Q: A lone tryptophan sits in a loop of this binding site, among arginines and hydrophobic side chains. The target is a bacterial type II toxin-antitoxin system RelE/ParE family toxin, paired with a 90-residue minibinder.

Target sequence: MKVEYHPAVEKELREIIKYYNGCAAGLGSDFLVEFEKQVASIISNPFLWVEIEKGVRRTLLRRFPYVIYFRIVNPGLLRITVVKHQRRHPRFGRR

Starting binder: QKRSEAEIYRLARRYARAYVEFQKADNELAAALNSGASPEERRRAERRLERAQKKFDVIDDEFWEFIDSGDDAALVMRLFFLFVRAAELN

What is the evidence here?

A: Every structure and binding effect we discuss is computed, and none is measured.

Q: The first candidate is N34->R/M77->Y/R85->E. Binder N34 hydrogen-bonds to target L48's backbone, M77 rests on target Y20 and P65, and R85 lies against target R63. What happens?

A: It scores above the start and becomes the running best. R34 keeps the backbone bond, Y77 covers target Y20, C23 and L27, and E85 forms a salt bridge with target R63. Relieving charge repulsion plausibly helps, but no mutation is isolated.

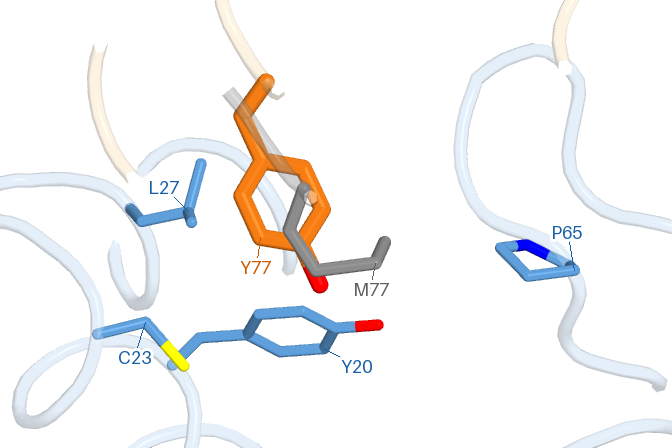
M77->Y with target Y20, C23, L27 and P65; in close-ups, old side chains are gray, new ones orange and target residues blue. Here and below, any dashes link polar atoms that lie close in one sampled model; the text counts only contacts that most of the models share.

Q: What about F80->Y in helix 3, where the phenylalanine lies against target R63?

A: The predicted effect is positive, so it is kept. Y80 preserves that packing and hydrogen-bonds to R63's backbone. The hydroxyl probably adds an anchor without sacrificing the ring.

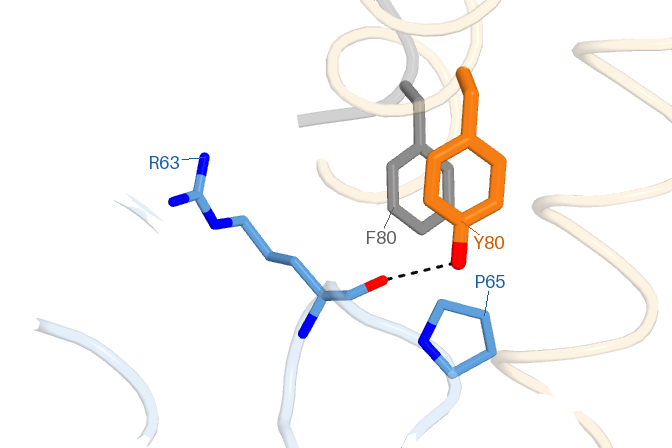
F80->Y beside target R63 and P65.

Q: Binder V84, one turn along, also touches target R63. How does V84->M fare?

A: It is predicted to be tolerated, with no gain, so valine stays. Methionine meets the same arginine, and its extra length apparently adds little.

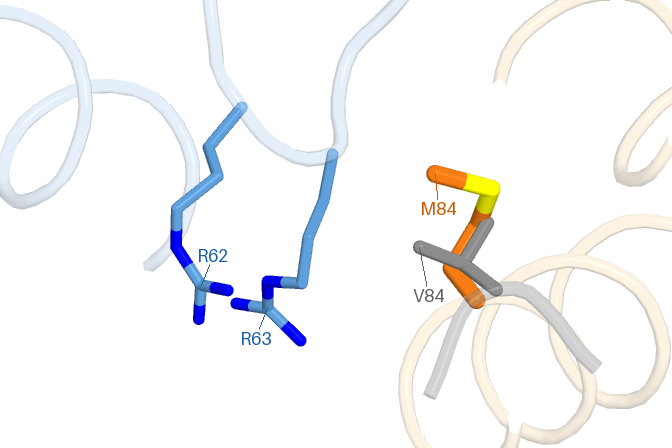
V84->M near target R62 and R63.

Q: Take D60->H/F66->Y/E85->P. Binder D60 hydrogen-bonds to target H85, F66 has no stable target contact, and E85 now pairs with target R62.

A: This scores far below the running best. H60 lies against target H85 and R87, Y66 stays off the interface, and P85 only grazes target R63. Proline removes a salt bridge and may distort helix 3, making it the likeliest culprit, though unproven.

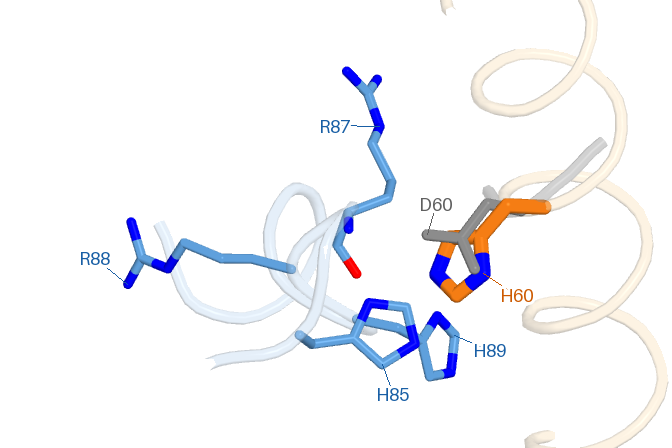
D60->H with target H85, R87, R88 and H89.

Q: And I67->F, at a helix 2 position that just brushes target Y19?

A: The predicted effect is negative, and it is dropped. The ring engages Y19 no further, while binder Y15, W64 and E85 each lose a contact. Its bulk may shift the helices, but the local contacts offer no explanation.

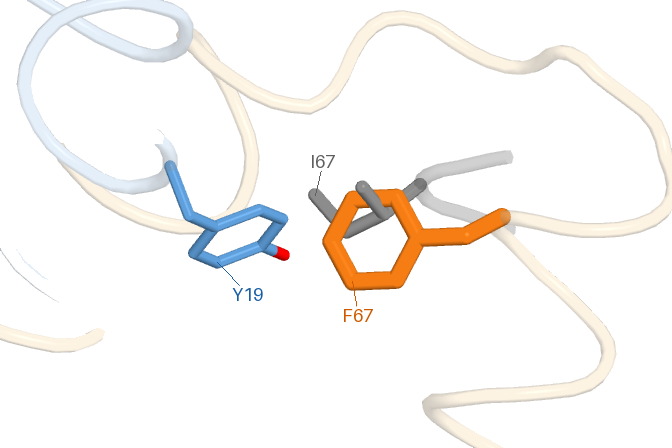
I67->F near target Y19.

Q: Binder D61 forms a salt bridge with target R87. What does D61->E do?

A: It scores level with the running best, and aspartate stays. E61 holds no lasting contact, which suggests this bridge contributes little.

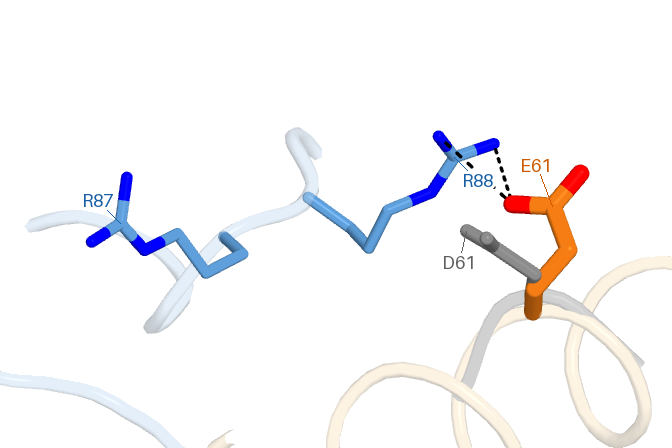
D61->E near target R87 and R88.

Q: In helix 1, A30 skims target L48 and V50. How about A30->Q?

A: It is predicted to be advantageous and is carried forward. Q30 leans on the target's tryptophan, W49, and hydrogen-bonds to V50's backbone, while binder L33 and R34 also settle against V50. The amide probably secures a loop that alanine hardly reaches.

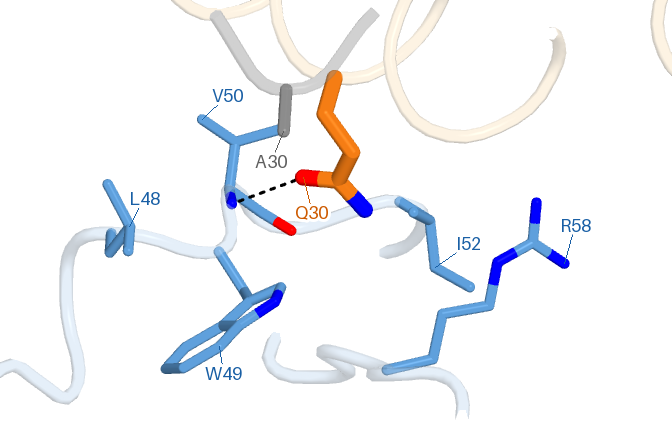
A30->Q with target L48, W49, V50, I52 and R58.

Q: What if Q30->N shortens that side chain against target W49 and V50?

A: The predicted effect is neutral, so glutamine remains. Asparagine makes both contacts too, suggesting that the amide matters more than its exact reach.

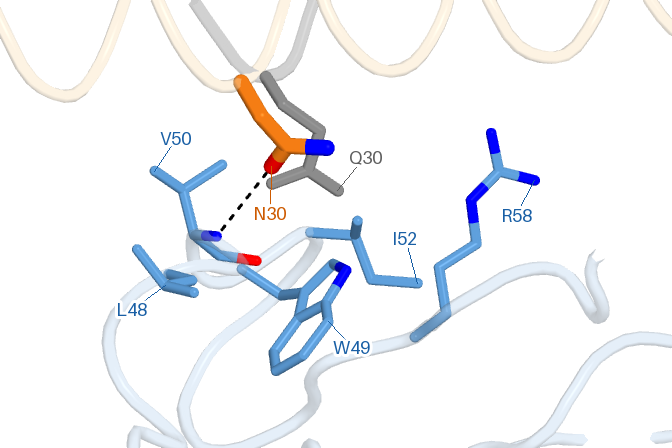
Q30->N with target L48, W49, V50, I52 and R58.

Q: Binder Q23 touches target L60 and hydrogen-bonds to the backbone of L61 and R62. What comes of Q23->E?

A: It is predicted to be damaging and is discarded. E23 still touches L60 but loses both bonds. The likely reason is that glutamate, unlike glutamine, cannot donate hydrogen bonds to backbone carbonyls.

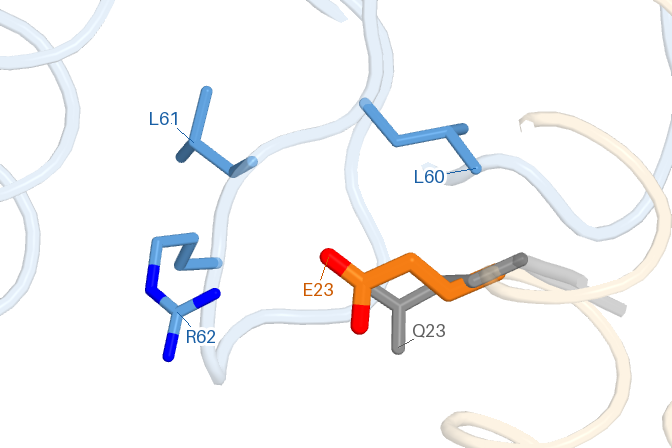
Q23->E beside target L60, L61 and R62.

Q: Consider R10->D/D60->H. Binder R10 has no regular target partner, and D60 now rests against target R87.

A: The pair scores above the running best and replaces it. D10 stays clear of the target, H60 contacts target H85 and R87, and binder Y15 regains a hydrogen bond to H85. The ring may suit this spot, though the credit cannot be divided. Histidine alone probably doesn't explain the earlier triple's drop.

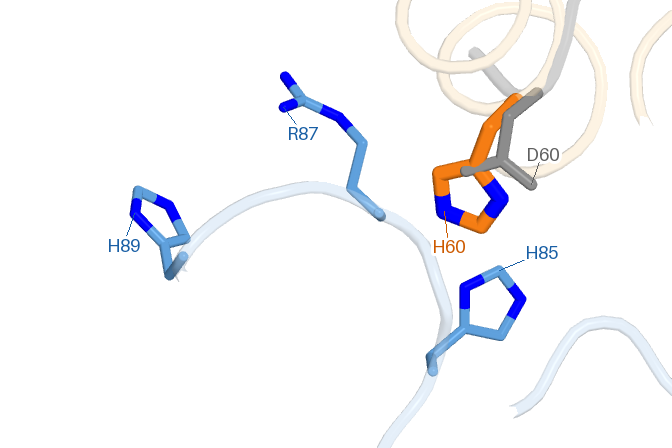
D60->H with target H85, R87 and H89.

Q: What of R34->V, where the arginine lies on target L48 and bonds to its backbone?

A: This scores below the running best, so arginine stays. Valine touches only target V50, and binder Q30 loses its contact with target W49. Asparagine and arginine both make the backbone bond, which suggests the position needs a polar side chain.

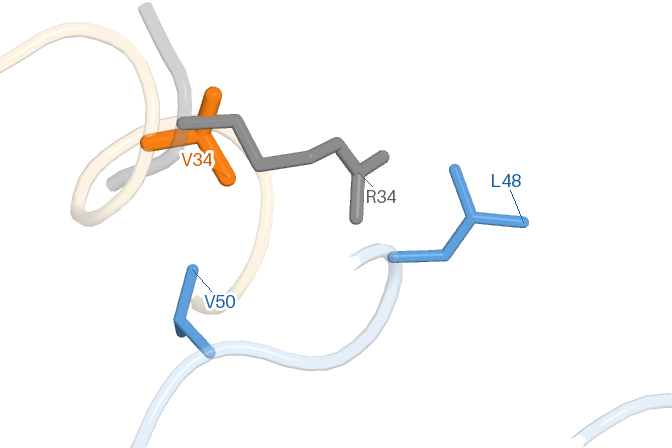
R34->V beside target L48 and V50.

Q: Binder F81 nestles among target L27, R63 and F64. How does F81->L compare?

A: It scores about the same and is not adopted. Leucine loses L27 but retains R63 and F64, apparently covering enough of the patch. New contacts from binder R78 may also compensate.

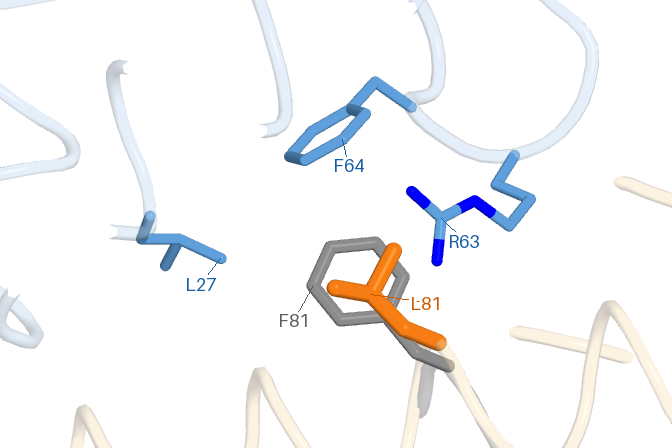
F81->L with target L27, R63 and F64.

Q: Now Y15->R/E88->M. Binder Y15 hydrogen-bonds to target H85, and E88 forms a salt bridge with target R62.

A: The predicted effect is strongly negative, and neither is kept. R15 scarcely reaches target P65 and H85, while M88 merely rests on R62. Two polar links vanish and a positive charge approaches an arginine-rich site, so either mutation could be responsible.

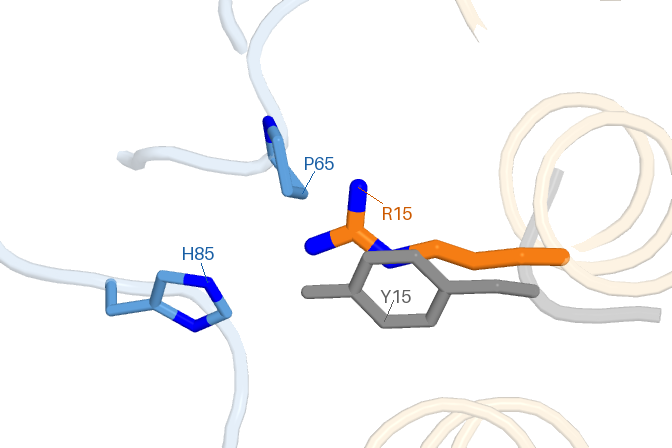
Y15->R near target P65 and H85.

Q: What does E88->Q do, starting from that same bridge to target R62?

A: It is predicted to be advantageous and joins the running best. Q88 hydrogen-bonds to both the side chain and backbone of R62, while binder E85 picks up the salt bridge. An amide can both donate and accept, which probably suits this loop.

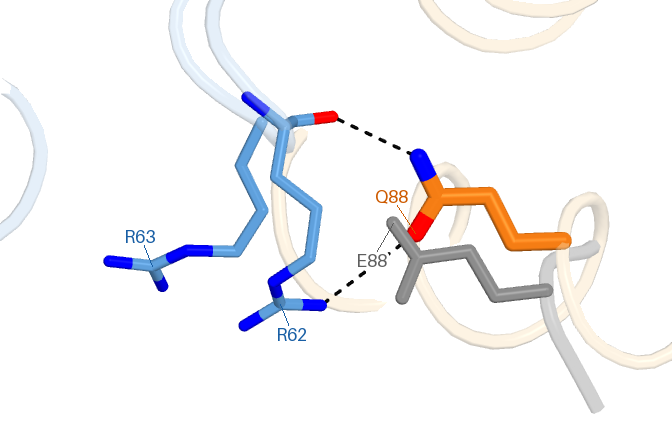
E88->Q beside target R62 and R63.

Q: With Q88 in place, what about F81->L, where the ring still contacts target L27, R63 and F64?

A: Again the predicted effect is neutral, and phenylalanine stays. Leucine holds R63 and F64, this time without the new R78 contacts, so an aromatic ring seems optional.

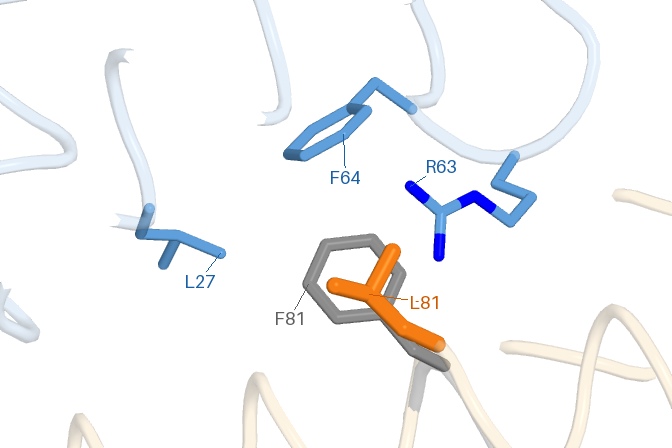
F81->L among target L27, R63 and F64.

Q: Binder W64 in helix 2 lies against target Y19. And W64->M?

A: It is predicted to be tolerated but no better, so tryptophan remains. Methionine reaches the same tyrosine, suggesting that a smaller hydrophobic side chain suffices.

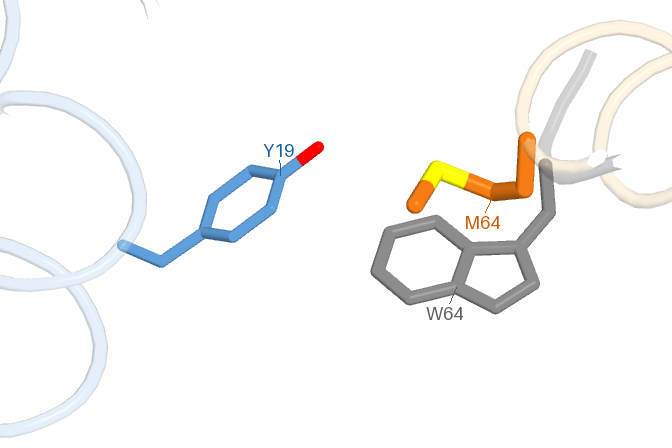
W64->M beside target Y19.

Q: How about S4->T, in a binder loop with no persistent target contact?

A: It scores level with the running best and is left out. Threonine also stays away from the target, which fits the lack of change.

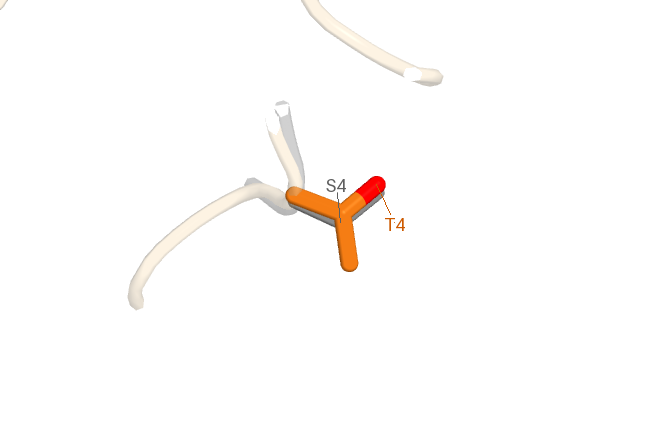
S4->T, with no target residue close enough to draw.

Q: Which design comes out best overall?

A: The one carrying R10->D/A30->Q/N34->R/D60->H/M77->Y/F80->Y/R85->E/E88->Q. It scores far above the start, and its interface is predicted with confidence.

Final binder: QKRSEAEIYDLARRYARAYVEFQKADNELQAALRSGASPEERRRAERRLERAQKKFDVIHDEFWEFIDSGDDAALVYRLYFLFVEAAQLN

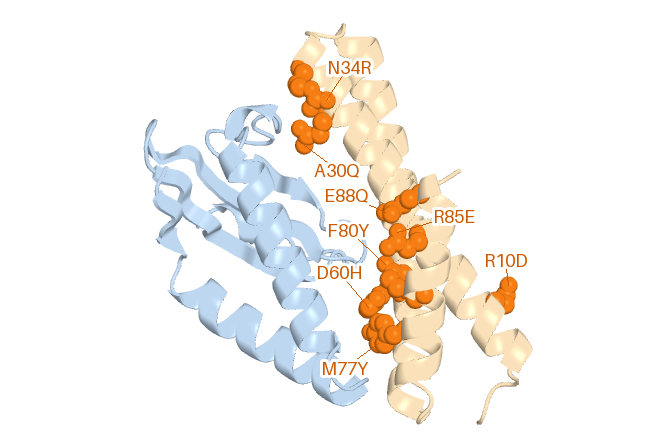
The final complex, with the target pale blue, the binder pale orange and side chains that differ from the start as orange spheres.

Q: So what does this target want from a binder?

A: The predictions favor side chains that hydrogen-bond to its loop backbone. On the binder, that means glutamine at 23, tyrosine at 80 and glutamine at 88 for target L61 to R63, with an amide at 30 and a polar donor at 34 for target L48 to V50.

Hydrophobic packing supports those bonds. Binder Y19 and F22, neither ever varied, cover target F64, P65 and L60, and Y77 spans the target helix around Y20 and C23. Binder position 81 accepts phenylalanine or leucine, 64 tryptophan or methionine, and 84 valine or methionine. In the best model, binder D26, D57 and E85 pair with target arginines, while Y15 and H60 meet target H85.

Acid is not favored everywhere, however: glutamine scores above glutamate at binder positions 23 and 88. The predictions also argue against valine at 34 and phenylalanine at 67. Proline at 85, arginine at 15 and methionine at 88 are suspect, though each appears only in combination.